User: The target is a SKP1 component POZ domain-containing protein from Blastocystis hominis, possibly just one domain: MQPQEGVETIKIISSDNKEFVVEKKIAFMSELIKHLYDVSPETSREIVVPDVSGDILGRVILFCSHHCDNPMPEIEKPLKSNKMEENVDKWDADFIDLEDSVLYQIVTASNYLMIQSLLDLAYP

The starting binder is a nanobody, numbered sequentially along its chain: EVQLQASGGGLVQPGGSLRLSCAASGIISDRVLMSWYRQAPGKQREVVATILDEDYEAYQDSVEGRFTISRDMAKNTVYLQMNSLKPEDTAVYFCNAMLFDDRFREYWGQGTQVTVSS

The predicted pose of the binder on its target:
């Protein structure tokens, strides 16, 4: 962890002990992390996420990093097409072009971390 | 309709204890983040403690070790046990529910006054 002036980071730790040091604005895509930080900034600089492997957590953080400054557009439901690239931006469509088992784990992680946009994308 | 009713406030001497209760009704969400906030005169409302599914609790540094948040699922009630009270704990206390299934919409209870008088 290497804090610098104007750049505050949060360490997010997966259930298999993979560590991710991310900027606060990226971590705050998770309403859970944002809320815990608001409760106790001093003790919330390291947050353990149970039941989320490092592989899945890394993908979630990638999504958050992509969208923290560029919010994902609201997705119309029900979907207009079974081709996801016709419903959302290409980056988002590529992001969830995954095997069902991995996608389910992203849904579970999004639910735990309270990341509504990722949940909307992954659980159509 | 979600409704939160907070109670248990009062006047207490420093070092004393109080237990706040927040009775919740109308919550049908599978996952709800329950919190206690407080607002002292002339200050912004601040979160004091939070609980998610009895397994996850967090506390503001100034109250950790003195306050305990808990949830009774059978009574659908959230508690804040406040021990070793200090004059700086004097505030109106509010309970809050954030419903995951309702796009994190927040519901607020009415406040209950806690006064710690030296």
């Amino acid at each position: 962890m290497q804090p610098q002036e104007g750049v505050e980071t949060i360490k997010i730790i997966s259930s298999d002990n993979k560590e991710f040091v991310v900027e606060k604005k990226i971590a705050f895509m998770s309403e859970l992390i944002k809320h815990l930080y608001d409760v106790s900034p001093e003790t919330s600089r390291e947050i353990v996420v149970p039941d989320v492997s490092g592989d899945i957590l890394g993908r979630v953080i990638l999504f958050c990093s992509h969208h923290c400054d560029n919010p994902m557009p609201e997705i119309e439901k029900p979907l207009k097409s079974n081709k996801m690239e016709e419903n959302v931006d290409k980056w988002d469509a590529d992001f969830i072009d995954l095997e069902d088992s991995v996608l389910y784990q992203i849904v579970t992680a999004s639910n735990y971390l309270m990341i509504q946009s990722l949940l909307d994308l992954a659980y159509p | 309709e979600v409704q939160l009713q907070a109670s248990g406030g009062g006047l207490v001497q420093p070092g004393g204890s109080l237990r706040l209760s927040c009775a919740a009704s109308g919550i049908i969400s599978d996952r709800v983040l329950m919190s206690w906030y407080r607002q002292a005169p002339g200050k912004q409302r601040e979160v004091v403690a939070t609980i998610l599914d009895e397994d996850y609790e967090a506390y503001q540094d100034s109250v950790e070790g003195r306050f305990t948040i808990s949830r009774d699922m059978a009574k659908n009630t959230v508690y804040l046990q406040m021990n070793s009270l200090k004059p700086e704990d004097t505030a109106v206390y509010f309970c809050n529910a954030m419903l995951f299934d309702d796009r994190f919409r927040e519901y607020w209870g009415q406040g209950t006054q806690v006064t710690v008088s030296s």

Which site are we considering?

Reply: A mostly helical surface spanning target residues Glu31 to Glu42 and Ser110 to Leu119, plus Pro50. Every structure and effect here comes from computer prediction, not measurement. The starting nanobody has no reliably predicted pose.

User: So there are no starting contacts to go on. Is predicted binding diminished by Tyr56Asn/Ala58Pro, in the binder's CDR2?

Reply: Yes, diminished. The pose remains uncertain, so contacts offer no explanation.

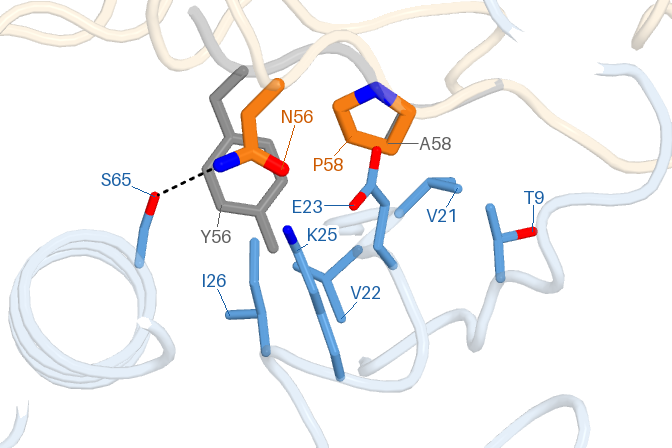
Tyr56Asn/Ala58Pro near target Val21, Glu23 and Lys25, with the old binder overlaid on the new pose, old side chains gray, new ones orange and target residues blue. Here and below, any dashes link polar atoms that lie close in one sampled model; some don't hold up in repeat predictions, and the text doesn't count them.

User: Is Thr50Val/Leu52Ile, also in CDR2, predicted to bind worse than the start?

Reply: Yes, worse. Both mutations are modest, but without a dependable pose the cause is unclear.

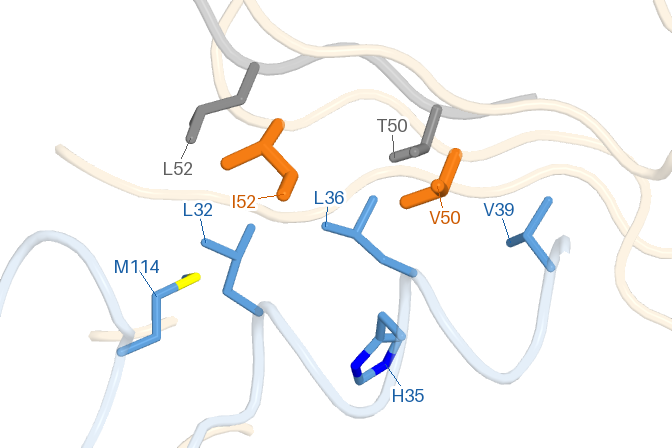
Thr50Val/Leu52Ile with target Leu32, His35 and Val39.

User: Tyr56Glu/Tyr59Leu removes aromatic rings from CDR2. Is predicted binding stronger or weaker?

Reply: Weaker, again with no settled pose to interpret.

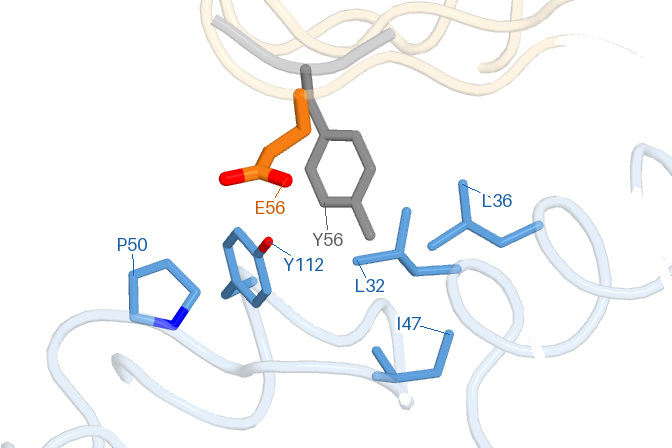
Tyr56Glu with target Leu36, Ile47 and Tyr112.

User: Tell me whether Ser35Tyr/Tyr56Val/Phe100Tyr/Arg103Gly, spanning all three CDRs, affects binding.

Reply: It seems to: predicted binding weakens. The placement is still uncertain, and the starting sequence remains the best design so far.

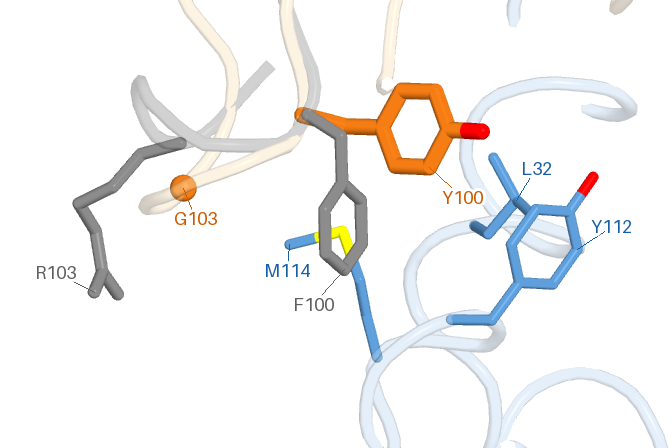
Phe100Tyr/Arg103Gly with target Leu32, Tyr112 and Met114, the old binder overlaid on the new pose.

User: Would you expect Glu54Asp/Met98Asn, in CDR2 and CDR3, to loosen the binder's hold?

Reply: No, the predicted hold tightens greatly, and a credible pose emerges. Asp54 makes no lasting contact, and Asn98 only grazes target His35. The smaller side chains may let the loops settle, though neither mutation can be credited alone. Both carry forward.

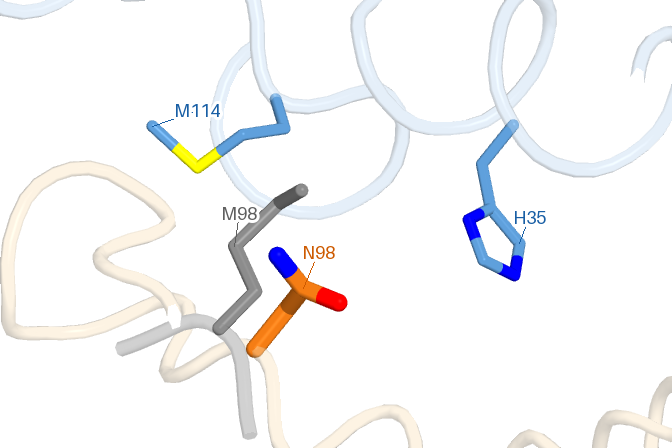
Met98Asn with target His35 and Met114.

User: Binder Tyr56 now rests against target Leu36, Ile47 and Tyr112 and hydrogen-bonds to Val48's backbone. Binder Arg103 lies against Gln116 and forms a salt bridge with Asp120. Any predicted benefit from Tyr56Trp/Arg103Gly?

Reply: None. It's a large liability, and the pose becomes unreliable. Tryptophan is bulkier and lacks tyrosine's hydroxyl, while glycine cannot form a salt bridge. Either could be responsible.

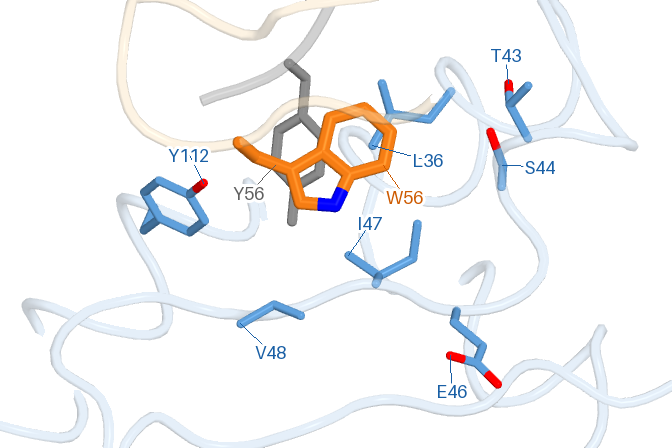
Tyr56Trp with target Leu36, Ile47, Val48 and Tyr112.

User: In CDR1, Arg31 hydrogen-bonds to target Asn111's backbone and leans on Tyr112, to which binder Asp55 hydrogen-bonds. Does Arg31Leu/Asp55Gly diminish predicted binding?

Reply: Yes, sharply. Neither replacement keeps a steady contact, and the pose shifts. Binder Phe100 trades target Met114 for Asn111, Thr50 leaves Val39, and Tyr56 loses its bond to Val48. Removing both polar side chains probably unsettles this edge of the interface.

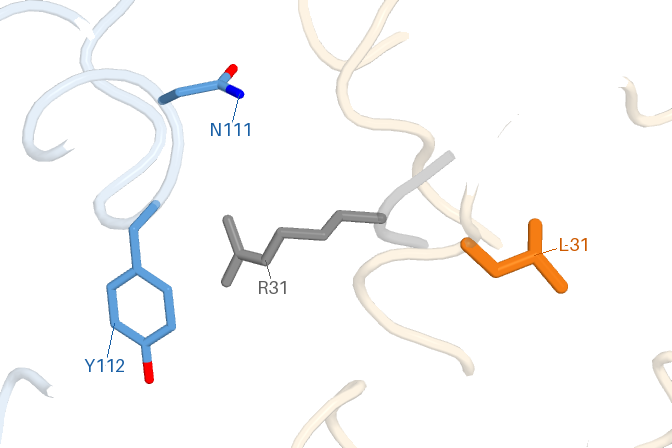
Arg31Leu with target Asn111 and Tyr112.

User: Binder Leu33 and Thr50 sit against target His35, with Thr50 also hydrogen-bonding to it and touching Val39. Binder Leu52 meets Leu32, and Phe104 meets Glu31 and Met114. Is Leu33Pro/Thr50Leu/Leu52Phe/Phe104Gly predicted to bind worse than the best design so far?

Reply: Yes, far worse, with no trustworthy pose left. Plausible causes include the missing hydroxyl at 50, crowding at 52, the lost ring at 104 and proline's constraint on the backbone.

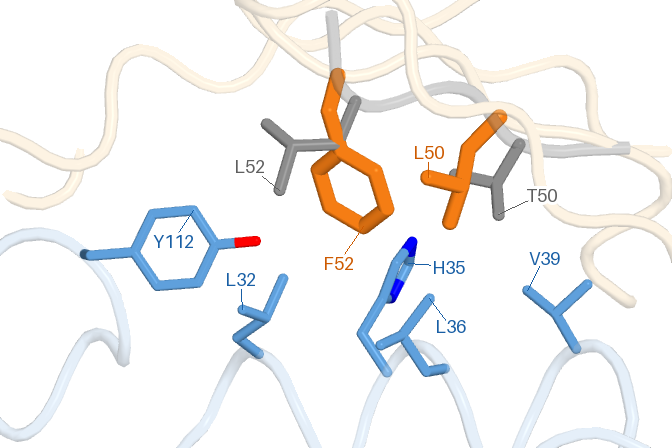
Thr50Leu/Leu52Phe with target Leu32, His35, Leu36 and Val39.

User: In CDR1, Val32 has no steady partner, while Leu33 touches target His35. Pick the word for Val32Met/Leu33Tyr's predicted binding: stronger or weaker?

Reply: Stronger, and both mutations are kept. Tyr33 lies against His35 and Met114, and Met32 brushes Met114. The pose shifts: binder Arg31 reaches Met114 and Phe100 gains Asn111 and Gln116, while the Thr50–Val39, Tyr56–Val48 and Arg103–Gln116 contacts go. Fuller coverage of the hydrophobic Met114 may outweigh those losses.

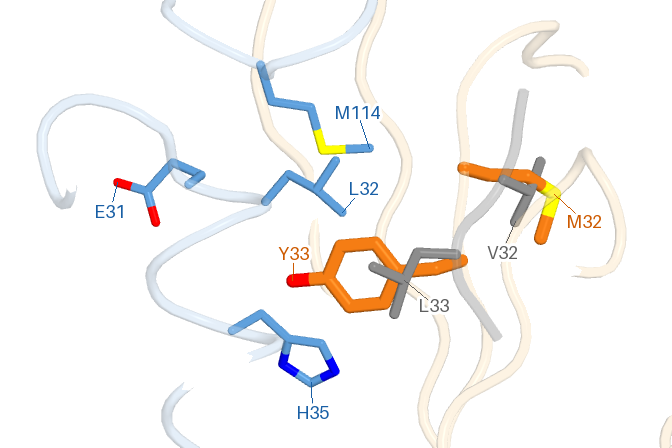
Val32Met/Leu33Tyr with target Glu31, Leu32, His35 and Met114.

User: Binder Phe100 now nestles against target Asn111, Met114, Gln116 and Leu119. Asp54 just reaches Tyr112, Tyr59 skims Val39 and Ser40, and Asp101 grazes Leu119. Does Asp54Tyr/Tyr59Thr/Phe100Tyr/Asp101Leu affect binding?

Reply: It seems to: predicted binding weakens. Tyr54 finds target Pro50 and hydrogen-bonds to Asp51, and Thr59 keeps its light contacts. But Tyr100 retains only Leu119, Leu101 has no steady partner, and binder Asp102 loses a backbone hydrogen bond to Gln116. CDR3's losses may outweigh the gains elsewhere.

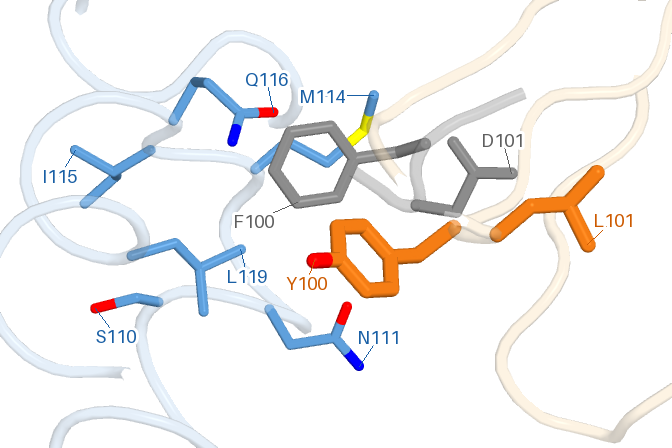
Phe100Tyr/Asp101Leu with target Asn111, Met114, Gln116 and Leu119.

User: Phe100 and Asp101 are back as before, and CDR1's Asp30 and Met34 have no steady target contact. Would you expect Asp30Gly/Met34Arg/Phe100Arg/Asp101Arg to loosen the hold?

Reply: No, the predicted hold tightens, making this the best design so far. Of the new residues, only Arg100 engages steadily, hydrogen-bonding to target Asn111. Binder Met32 and Asn98 settle against Met114 and Thr50 regains Val39, while Arg31 lets go of Tyr112 and Met114. That rearrangement may help, as might added positive charge against an acidic target, but no mutation is isolated.

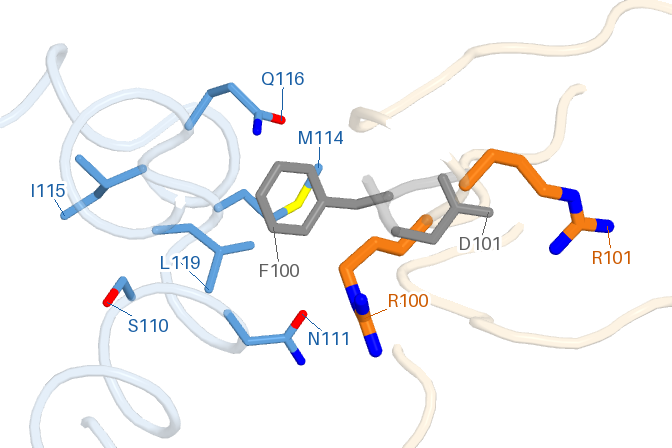
Phe100Arg/Asp101Arg with target Asn111, Met114, Gln116 and Leu119.

User: CDR2's Asp53 has no steady partner, and CDR3's Asp102 only brushes target Gln116. Any predicted benefit from Asp53Ala/Asp102Gly?

Reply: No benefit, no harm, so it isn't kept. Ala53 stays out of contact and Gly102 still brushes Gln116. These side chains appear dispensable, and shedding negative charge is evidently no sure gain.

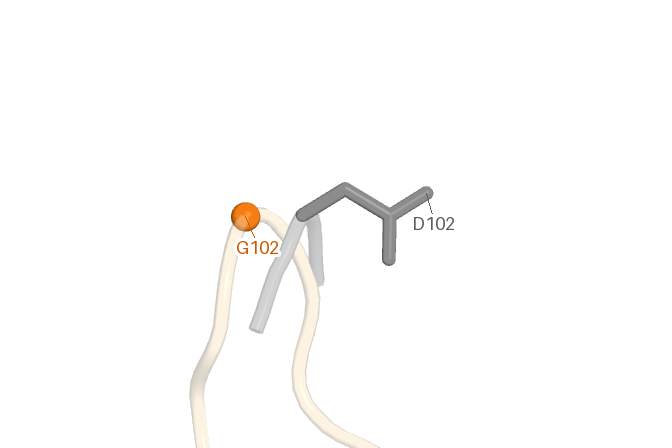
Asp102Gly, with no target residue near enough to draw.

User: Neither Glu57 in CDR2 nor Leu99 in CDR3 steadily touches the target. Is predicted binding diminished by Glu57Ile/Leu99Ile?

Reply: No, it is about the same, and the mutations are left behind. Neither isoleucine engages the target, which probably explains the tolerance. Binder Asp54 gains a hydrogen bond to Tyr112 without evident benefit.

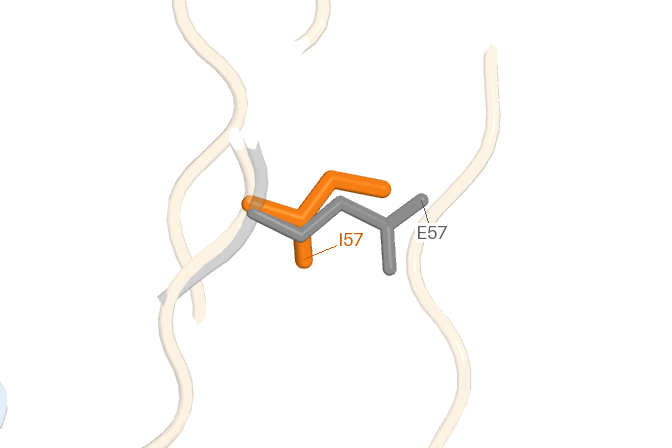
Glu57Ile, with no target residue near enough to draw.

User: Binder Tyr56 rests on target Leu36, Tyr59 skims Val39 and Ser40, and Arg100 bonds to Asn111. Phe104 now sits against Asn111, Met114, Gln116 and Leu119, its backbone hydrogen-bonding to Gln116. Is Tyr56Arg/Tyr59Ser/Arg100Lys/Phe104Tyr predicted to bind worse than the best design so far?

Reply: Yes, much worse. Arg56 exchanges Leu36 for a hydrogen bond to Tyr112, Ser59 keeps its faint contacts, and Lys100 merely grazes Gln116. Tyr104 lies against Glu31 and Met114, and binder Asn98 leaves Met114. The added hydroxyl may fit poorly where Phe104 sat, though the changes at 56 and 100 could matter as much.

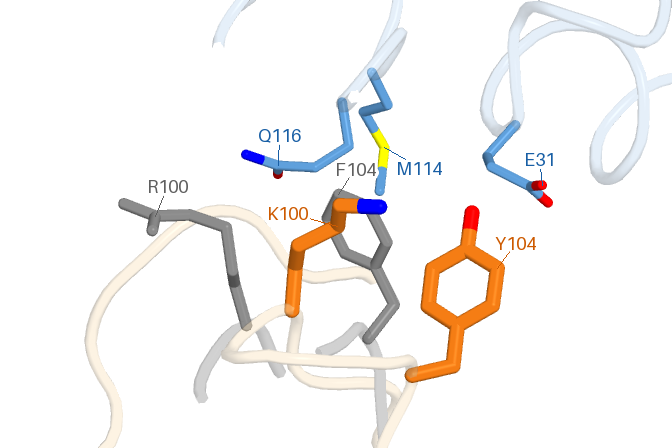
Arg100Lys/Phe104Tyr with target Glu31, Met114 and Gln116, the old binder overlaid on the new pose.

User: Starting again from Tyr56 on target Leu36 and Arg100 bonded to Asn111, is Tyr56His/Arg100Ser predicted to bind more strongly or more weakly?

Reply: More weakly. His56 has no steady contact, and Ser100 hardly reaches Asn111, perhaps because both are shorter. Some packing appears elsewhere, including binder Phe104 on Ile115, but Met32 and Asn98 leave Met114 and Thr50 leaves Val39.

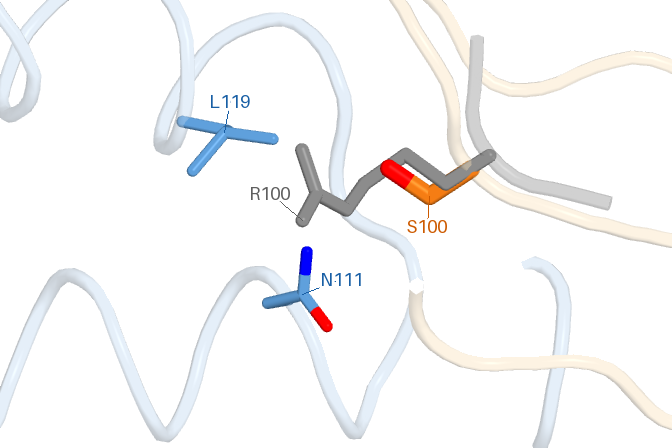
Arg100Ser with target Asn111 and Leu119.

User: Which design comes out best overall?

Reply: The one combining Glu54Asp/Met98Asn, Val32Met/Leu33Tyr and Asp30Gly/Met34Arg/Phe100Arg/Asp101Arg. It has a confidently modelled interface and far better predicted binding than the start: EVQLQASGGGLVQPGGSLRLSCAASGIISGRMYRSWYRQAPGKQREVVATILDDDYEAYQDSVEGRFTISRDMAKNTVYLQMNSLKPEDTAVYFCNANLRRDRFREYWGQGTQVTVSS

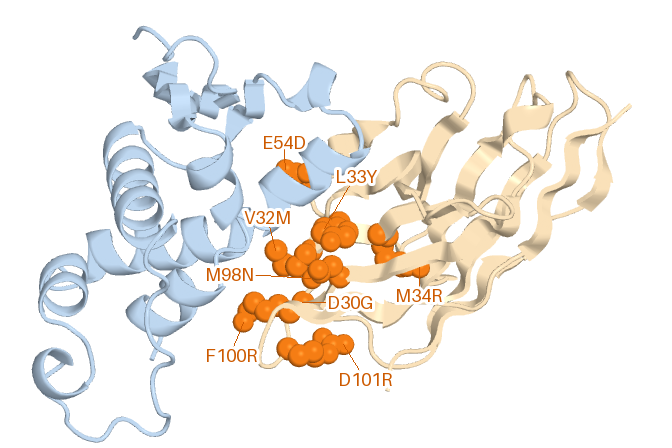
The whole final complex, target pale blue and binder pale orange, with side chains that differ from the start as orange spheres.

User: What does this target want from a binder?

Reply: The predictions favor close packing around target Met114, supplied by binder Met32, Tyr33, Asn98 and Phe104. That phenylalanine also covers Asn111, Gln116 and Leu119, beside a long hydrogen-bond donor, Arg100, that reaches Asn111. Target His35 takes the ring of Tyr33 and hydrogen bonds from the small hydroxyl side chains of Ser35 and Thr50.

The neighboring hydrophobic surface suits nonpolar packing: binder Leu52 on Leu32, Tyr56 on Leu36, and Thr50, Ala58 and framework Val47 on Val39. At the rim, Val47 also meets Asp38, and framework Asp61 hydrogen-bonds to Ser40. Binder positions 53, 57, 99 and 102 tolerate the changes tried.

The predictions argue against replacing Tyr56, Thr50, Leu52 or Phe104, or shortening Arg100, since every variant doing so fares worse. Those mutations always come with others, so each position's importance remains an inference.